Changes to a minibinder against a putative Tetrahymena transmembrane protein

The target is a putative transmembrane protein from Tetrahymena thermophila, possibly a single domain of it.

Target sequence: MVLNLLTISSSPQGIQNPNPIVYAHCTLKGLQAGIFLGSVTGAIVNLYQMYYTKAEKNFNWLRVGKYARNSIIPFIFIINKMCYDRLSTSDLQKNQSRAYRIHKNQGQNLVDDLSLGGFFGGAAFGAIQGQKSLSYLLITASLGALSGLMLDFGIVFGKTISNRH

Starting binder sequence: SPSYSSPAEALLAILRVVFVLAYDPDDDDEDEDEEAFALILGMTPAQIAVLSILVAAMGPGGEASLERLDRLLERRDRA

A model of the two together, with the target as the first chain:
Amino acid sequence: MVLNLLTISSSPQGIQNPNPIVYAHCTLKGLQAGIFLGSVTGAIVNLYQMYYTKAEKNFNWLRVGKYARNSIIPFIFIINKMCYDRLSTSDLQKNQSRAYRIHKNQGQNLVDDLSLGGFFGGAAFGAIQGQKSLSYLLITASLGALSGLMLDFGIVFGKTISNRH
Amino acid sequence: SPSYSSPAEALLAILRVVFVLAYDPDDDDEDEDEEAFALILGMTPAQIAVLSILVAAMGPGGEASLERLDRLLERRDRA
Repeated sequence: MVLNLLTISSSPQGIQNPNPIVYAHCTLKGLQAGIFLGSVTGAIVNLYQMYYTKAEKNFNWLRVGKYARNSIIPFIFIINKMCYDRLSTSDLQKNQSRAYRIHKNQGQNLVDDLSLGGFFGGAAFGAIQGQKSLSYLLITASLGALSGLMLDFGIVFGKTISNRH
Repeated sequence: SPSYSSPAEALLAILRVVFVLAYDPDDDDEDEDEEAFALILGMTPAQIAVLSILVAAMGPGGEASLERLDRLLERRDRA
């Protein structure tokens, strides 16, 4: 959102340097992938420990947050490596078109805003709860980002049902 | 035998297809579509299920990215 709001261009050619816009977007996608896949992994481990081994009685959201947090950096690297490969093998005009399409895509802007807003909101919530550890604040940030992703899925799902009529 | 010899190799292939289909769903780059198709040809049904979930979760609007995936999967079935 913030980067896209600051880019005021009516055409792809008006984007003097498209690469930072595309890298910023890919970083957010890496965060989203890490949060989602890490959270799913943590949830599966929790359910396995609750129902199969019975080692835990209650669902542990701290584990979900830890797995989500720990997956962020690896997925940011993976997605940005793919981004680097695409940008380095494409000419400037094609990369300007990519940056323009990313900037104009309202669905991408919404999920980016919700996940990033959730990430910082989760960190603020953790800080208000008295957490001083950066490691724990990243857990609450990751759970906040997960909440933002789930909200986006709900909005997209609601629009899909409405449009079928 | 499976086309992907390790879970890490399979995950990277899935993420690459997600990147192509969901990152910029309006991009009609034939080379990127051919790369995605080649990667999909090597996938098991379980891997395709994971791919479909991630495309839906990470794509703008979800439906556009899934429609693009469906076209590639139909092409795979014809091959």

All structures and binding effects described here are computed predictions, and none has been measured.

Mutant 1. With the starting binder as the reference, meaning the best design so far, what does F19I in helix 1 do? Prediction: Affinity falls. The binder's Phe19 rests against the target's Met82, Cys83 and Arg86, whereas the mutant cannot be placed reliably on the target. Isoleucine is hydrophobic too, but it is shorter and branches next to the backbone, so it may fit this surface less well.

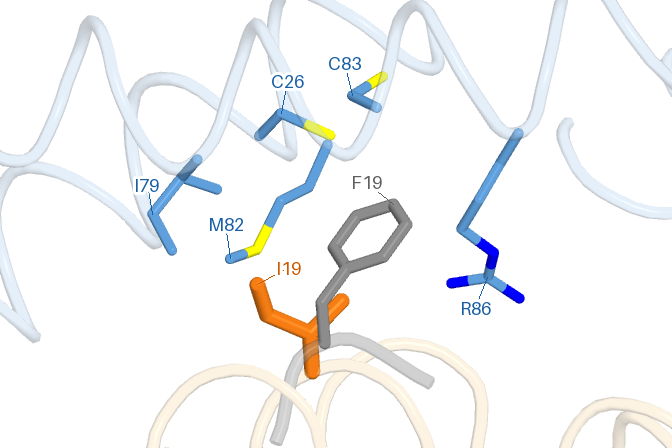
F19I near the target's Cys26, Ile79, Met82, Cys83 and Arg86, with the old side chain gray, the new one orange and target residues blue. Only one of the repeated predictions is pictured each time, with dashes for its possible hydrogen bonds; the text goes by what most predictions agree on, which may be fewer bonds.

Mutant 2. What follows from P25N, in the loop after the binder's first helix? Prediction: Affinity is essentially unchanged. Pro25 only grazes the target's Asn105, and Asn25 only grazes its Arg101. Nearby, binder Tyr23 trades the target's Val22, Cys26 and Ile102 for Lys29 and Ile79, while binder Asp24 gains a salt bridge to Arg86. The contacts rearrange with no clear benefit, so Pro25 stays.

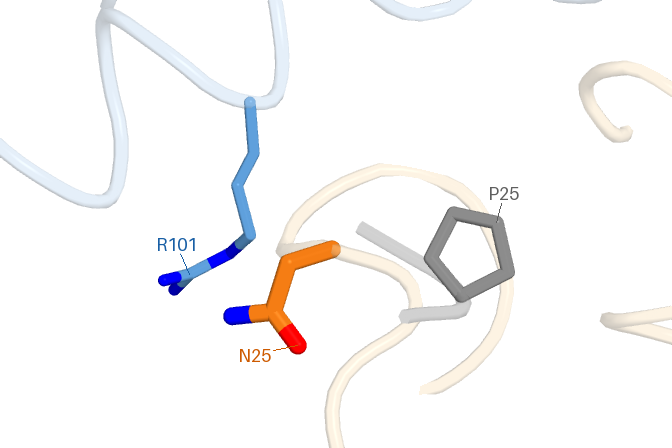
P25N beside the target's Arg101, with the old binder superimposed on the new pose.

Mutant 3. How does the binder respond to F19E in helix 1 together with P60R in the loop after helix 3? Prediction: The pair destabilizes the complex. In the reference, Phe19 covers the target's Met82, Cys83 and Arg86, and Pro60 lies against its Asn105, Gly107 and Gln108. The mutant has no dependable binding position. Both changes put a charge where a nonpolar ring sat, and this mutant cannot separate their effects.

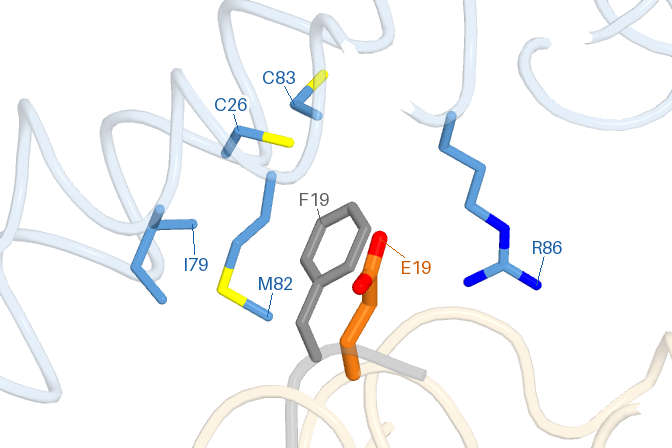
F19E with the target's Cys26, Ile79, Met82, Cys83 and Arg86.

Mutant 4. What happens when E35V in helix 2 is combined with E63D in helix 4? Prediction: There is no appreciable change in affinity. Valine gives up Glu35's salt bridge to the target's Arg86, while Asp63 hydrogen-bonds to the target's Thr160 from a position that had no lasting partner. Binder Asp27 now pairs with Arg86, binder Arg16 no longer sits near that like charge, and Phe19 reaches the target's Cys26. These shifts may offset one another, and neither change is kept.

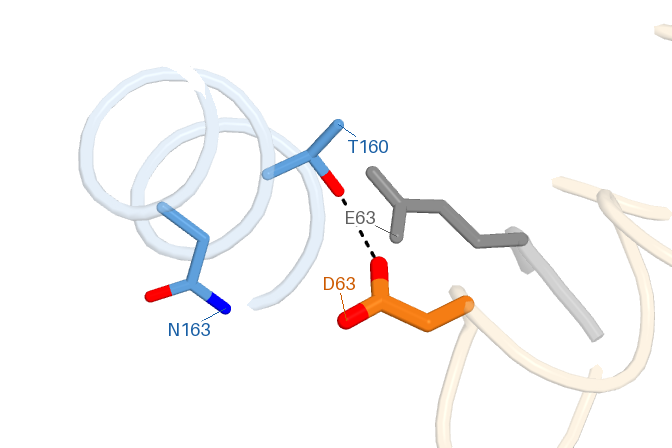
E63D near the target's Thr160 and Asn163.

Mutant 5. What is the effect of Y23R in helix 1 with E32K in helix 2? Prediction: Affinity falls sharply. Tyr23 nestles among the target's Val22, His25, Cys26 and Ile102, and Glu32 forms salt bridges with its Arg86 and Arg98. The mutant's placement is uncertain. Charge in a largely nonpolar site and a lysine facing arginines are both plausible causes, though neither is tested alone.

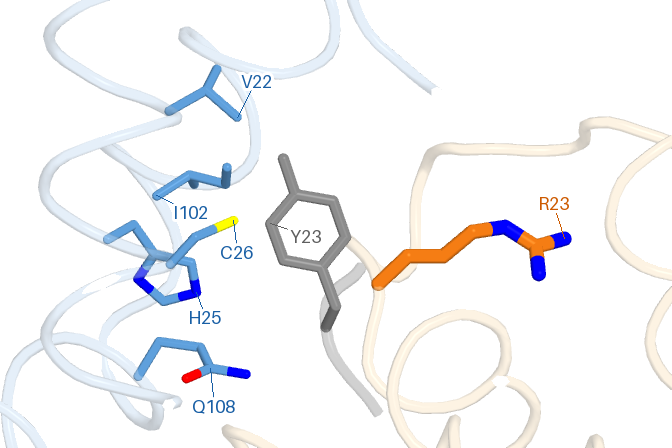
Y23R overlaid on the reference pose, with the target's Val22, His25, Cys26, Ile102 and Gln108.

Mutant 6. What does P60K do in the loop between the binder's third and fourth helices? Prediction: It brings a large loss of affinity. Pro60 fits against the target's Asn105, Gly107 and Gln108, but no convincing complex emerges with lysine. Proline is compact and restricts the backbone, so a long, charged replacement may loosen the turn or suit this close approach poorly.

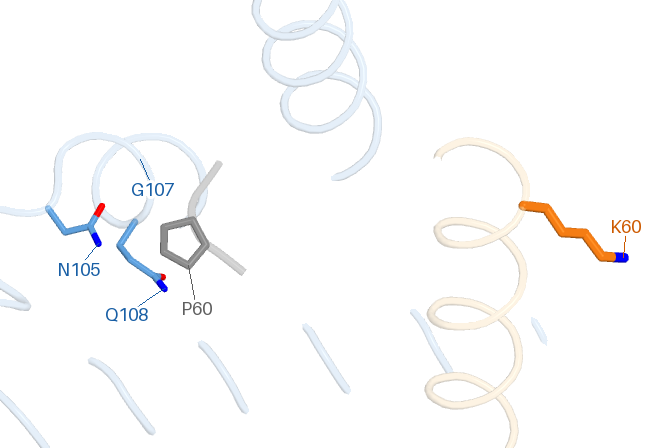
P60K overlaid on the reference pose, beside the target's Asn105, Gly107 and Gln108.

Mutant 7. How does F19L in helix 1 fare alongside D27E in the following loop? Prediction: Affinity stays about level. The binder, however, sits differently on the target. Leu19 meets the target's Phe75 instead of Met82, Cys83 and Arg86, and Glu27 hydrogen-bonds to Gln108 in place of Asp27's salt bridge to Arg101. The result therefore does not show that leucine can fill the phenylalanine's original site, and the reference is retained.

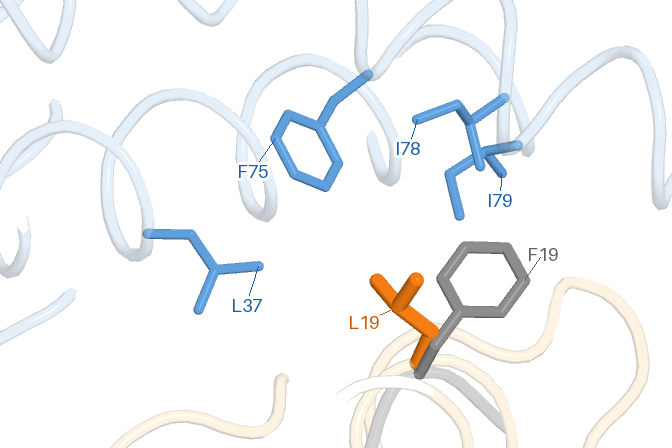
F19L with the target's Leu37, Phe75, Ile78 and Ile79, the old binder superimposed on the new pose.

Mutant 8. What comes of E63F in the binder's fourth helix? Prediction: The complex is strongly destabilized. Glu63 has no persistent contact with the target, yet the phenylalanine mutant cannot be positioned with any certainty. Lost contacts do not explain this. Since aspartate was tolerated in mutant 4, negative charge or a polar helix surface may matter here.

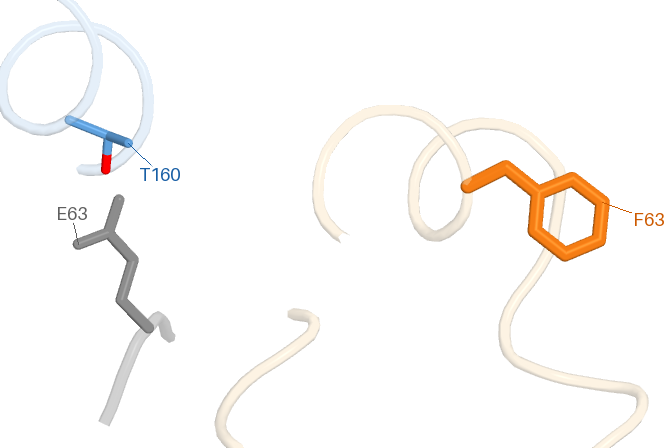
E63F overlaid on the reference pose, near the target's Thr160.

Mutant 9. What does the loop change P60R do by itself? Prediction: Affinity drops steeply. As with lysine, Pro60's fit against the target's Asn105, Gly107 and Gln108 gives way to an unreliable model, suggesting that long, positive side chains are unsuitable here. The loss is milder in mutant 3, which also carries F19E, so the effects evidently do not simply add.

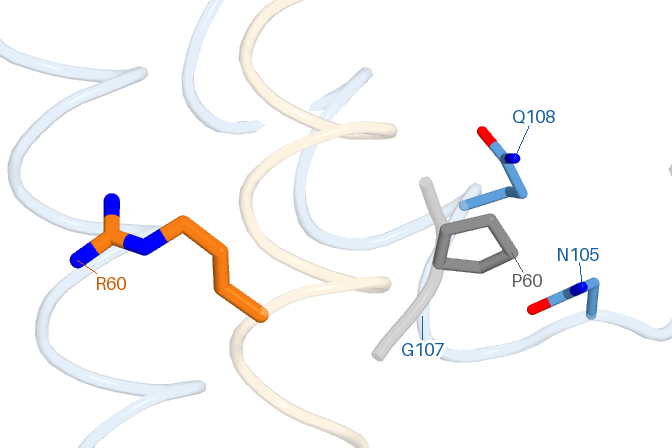
P60R overlaid on the reference pose, beside the target's Asn105, Gly107 and Gln108.

Mutant 10. How does V20Q in helix 1 affect the complex? Prediction: The effect on affinity is neutral. Valine and glutamine each just brush the target's Arg86, and binder Tyr23 adds a backbone hydrogen bond to the target's Gln108. Position 20 seems peripheral enough to accept a polar side chain, but the change is not carried forward.

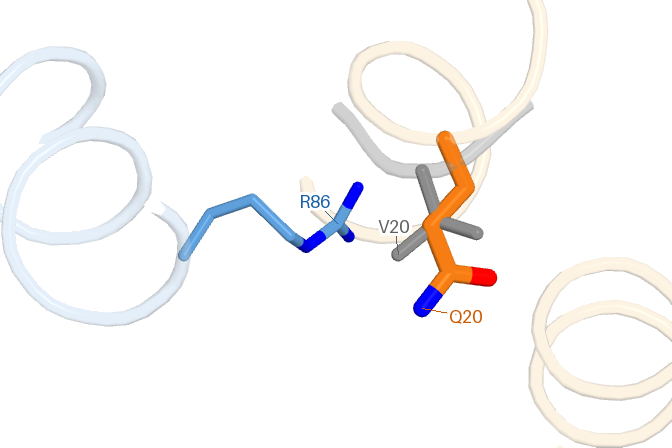
V20Q beside the target's Arg86.

Mutant 11. What is the result of L15F, also in helix 1? Prediction: The change costs affinity. Leu15 leans on the target's Phe75, and with phenylalanine the binder finds no well-defined position. An aromatic neighbor does not guarantee that another ring will fit, and the larger, stiffer side chain may crowd this spot.

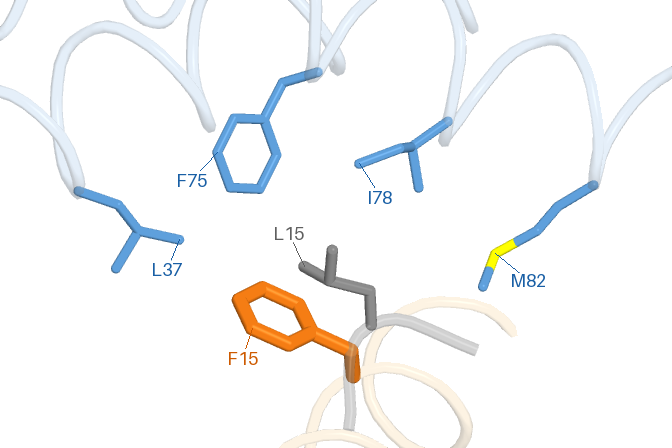
L15F with the target's Leu37, Phe75, Ile78 and Met82.

Mutant 12. What does F19T do in the same helix? Prediction: It destabilizes the complex. Phe19's contacts with the target's Met82, Cys83 and Arg86 have no trustworthy counterpart in the mutant. Threonine is small, partly polar and, like isoleucine, branched near the backbone. No replacement tried here is seen to reproduce the original fit, which suggests that the broad ring matters.

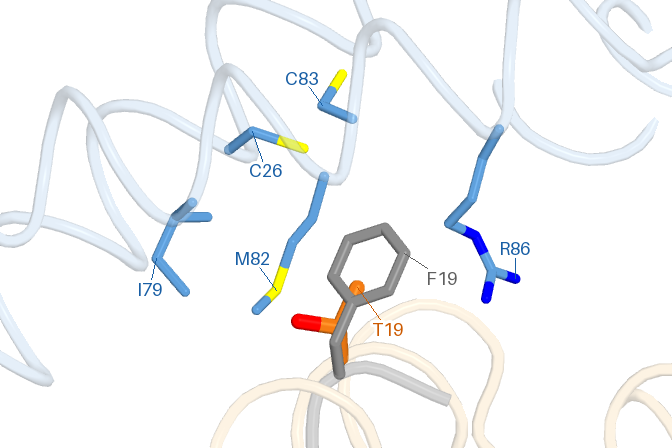
F19T with the target's Cys26, Ile79, Met82, Cys83 and Arg86.

Mutant 13. What happens when L54V and A57F are made together in helix 3? Prediction: Affinity suffers a large loss. Leu54 lies against the target's Phe36 and Leu37, and Ala57 also meets Phe36, whereas the mutant's binding position is unresolved. Valine may fall short of the surface, or phenylalanine may be too bulky for the alanine's space. Either or both could be responsible.

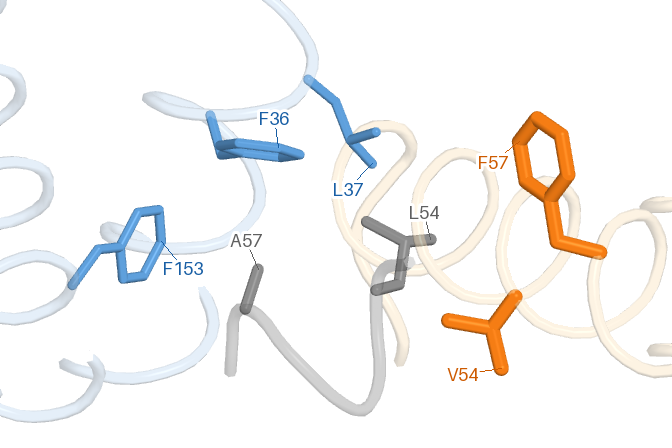
L54V and A57F overlaid on the reference pose, with the target's Phe36, Leu37 and Phe153.

Mutant 14. What follows from Y23F, near the end of helix 1? Prediction: Affinity rises. Tyr23 contacts the target's Val22, His25, Cys26 and Ile102, while Phe23 settles against Lys29, whose long hydrocarbon stem can support a nonpolar group. Binder Glu63 also gains a hydrogen bond to the target's Asn163. Removing the hydroxyl may spare the cost of burying a polar group. This mutant becomes the reference.

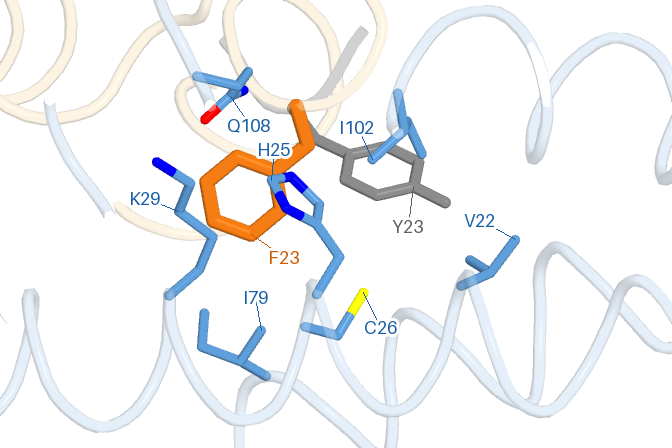
Y23F with the target's Val22, His25, Cys26, Lys29, Ile79, Ile102 and Gln108.

Mutant 15. How do F23I in helix 1 and M58L in helix 3 compare with the new reference? Prediction: Together they stabilize the complex. Ile23 keeps contact with the target's Lys29, reaches Ile79 and makes a backbone hydrogen bond to His25. Leu58 retains methionine's backbone hydrogen bond to Lys29 and its contact with Ala33, but now leans on Gln32 rather than Lys29. In the binder's first loop, Asp24 and Asp26 gain salt bridges to the target's Arg86 and Lys94, respectively, and the Pro25 backbone bonds to Arg101. Binder Asp27 loses its pairing with Arg98, and Pro60 leaves Asn105. The aliphatic side chains may seat the binder better, though neither can be credited alone. Both enter the reference.

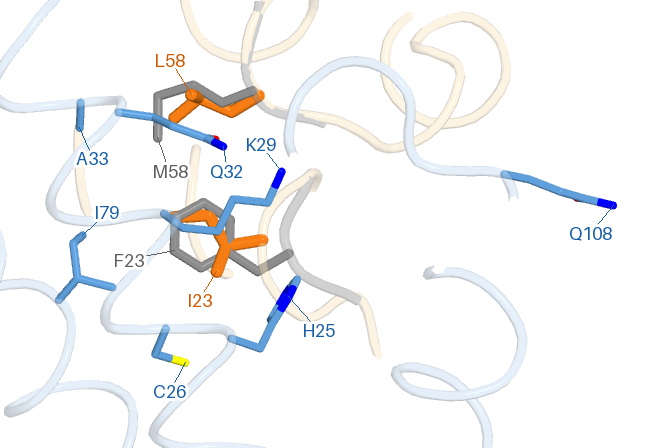
F23I and M58L with the target's His25, Cys26, Lys29, Gln32, Ala33, Ile79 and Gln108.

Mutant 16. What does L58A do in the binder's third helix? Prediction: Affinity falls. Leu58 rests on the target's Gln32 and Ala33 and bonds to Lys29 through its backbone, while alanine makes only glancing contact with Lys29. The position probably needs a side chain with the reach of leucine or methionine, so Leu58 remains.

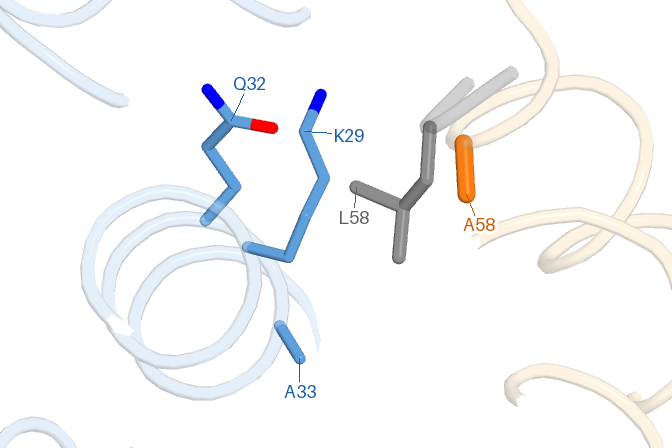
L58A with the target's Lys29, Gln32 and Ala33.

Mutant 17. What is the effect of D26M in the loop after helix 1? Prediction: The change yields a gain in affinity. Asp26 forms salt bridges with the target's Lys94 and Arg98, whereas Met26 lies along Lys94, Ser97, Arg98 and Arg101. Binder Phe19 also picks up the target's Cys26. Exposed salt bridges compete with water, so covering the nonpolar stems of these basic residues may be worth more, especially with other acidic binder residues nearby to pair with their tips. The change is kept.

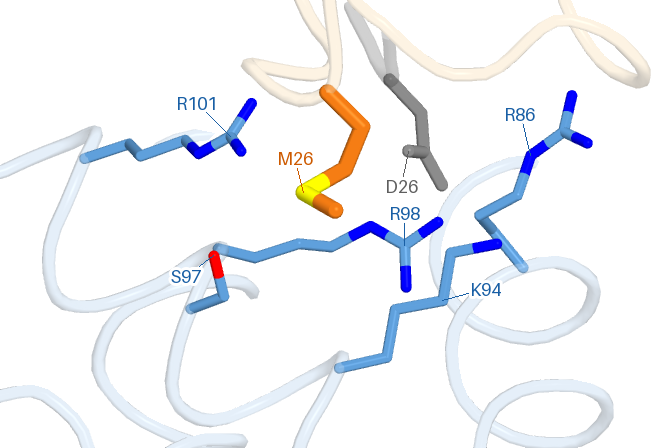
D26M with the target's Arg86, Lys94, Ser97, Arg98 and Arg101.

Mutant 17 is the best design overall. It differs from the start by Y23I, D26M and M58L, and it has a confidently modelled interface and much higher predicted affinity.

Final binder sequence: SPSYSSPAEALLAILRVVFVLAIDPMDDDEDEDEEAFALILGMTPAQIAVLSILVAALGPGGEASLERLDRLLERRDRA

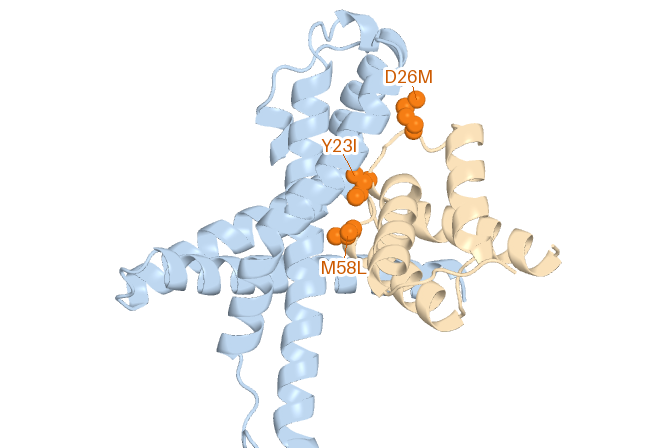
The whole final complex, with the target pale blue, the binder pale orange and side chains that differ from the start as orange spheres.

For this target, the predictions favor well-fitted nonpolar side chains on the binder's first and third helices. In helix 1, Leu15 meets the target's Phe75, Phe19 spans its Cys26, Ile79, Met82, Cys83 and Arg86, and a hydroxyl-free hydrophobic residue at 23, here isoleucine, lies against Lys29 and Ile79. In helix 3, Leu54 and the small Ala57 meet the target's Phe36, and Leu58 reaches Gln32 and Ala33, with Pro60 following beside Gln108.

The predictions also favor a mixture of acidic and nonpolar groups facing the target's basic patch of Arg86, Lys94, Arg98 and Arg101. Binder Asp24, Asp27, Asp28, Asp29, Glu32 and Glu35 supply salt bridges, while Pro25 and Met26 provide nonpolar contact. They argue against isoleucine or threonine at binder position 19, phenylalanine at 15 or 63, lysine or arginine at 60, and alanine at 58. The combinations Y23R with E32K and L54V with A57F are also strongly disfavored, although their individual changes remain untested.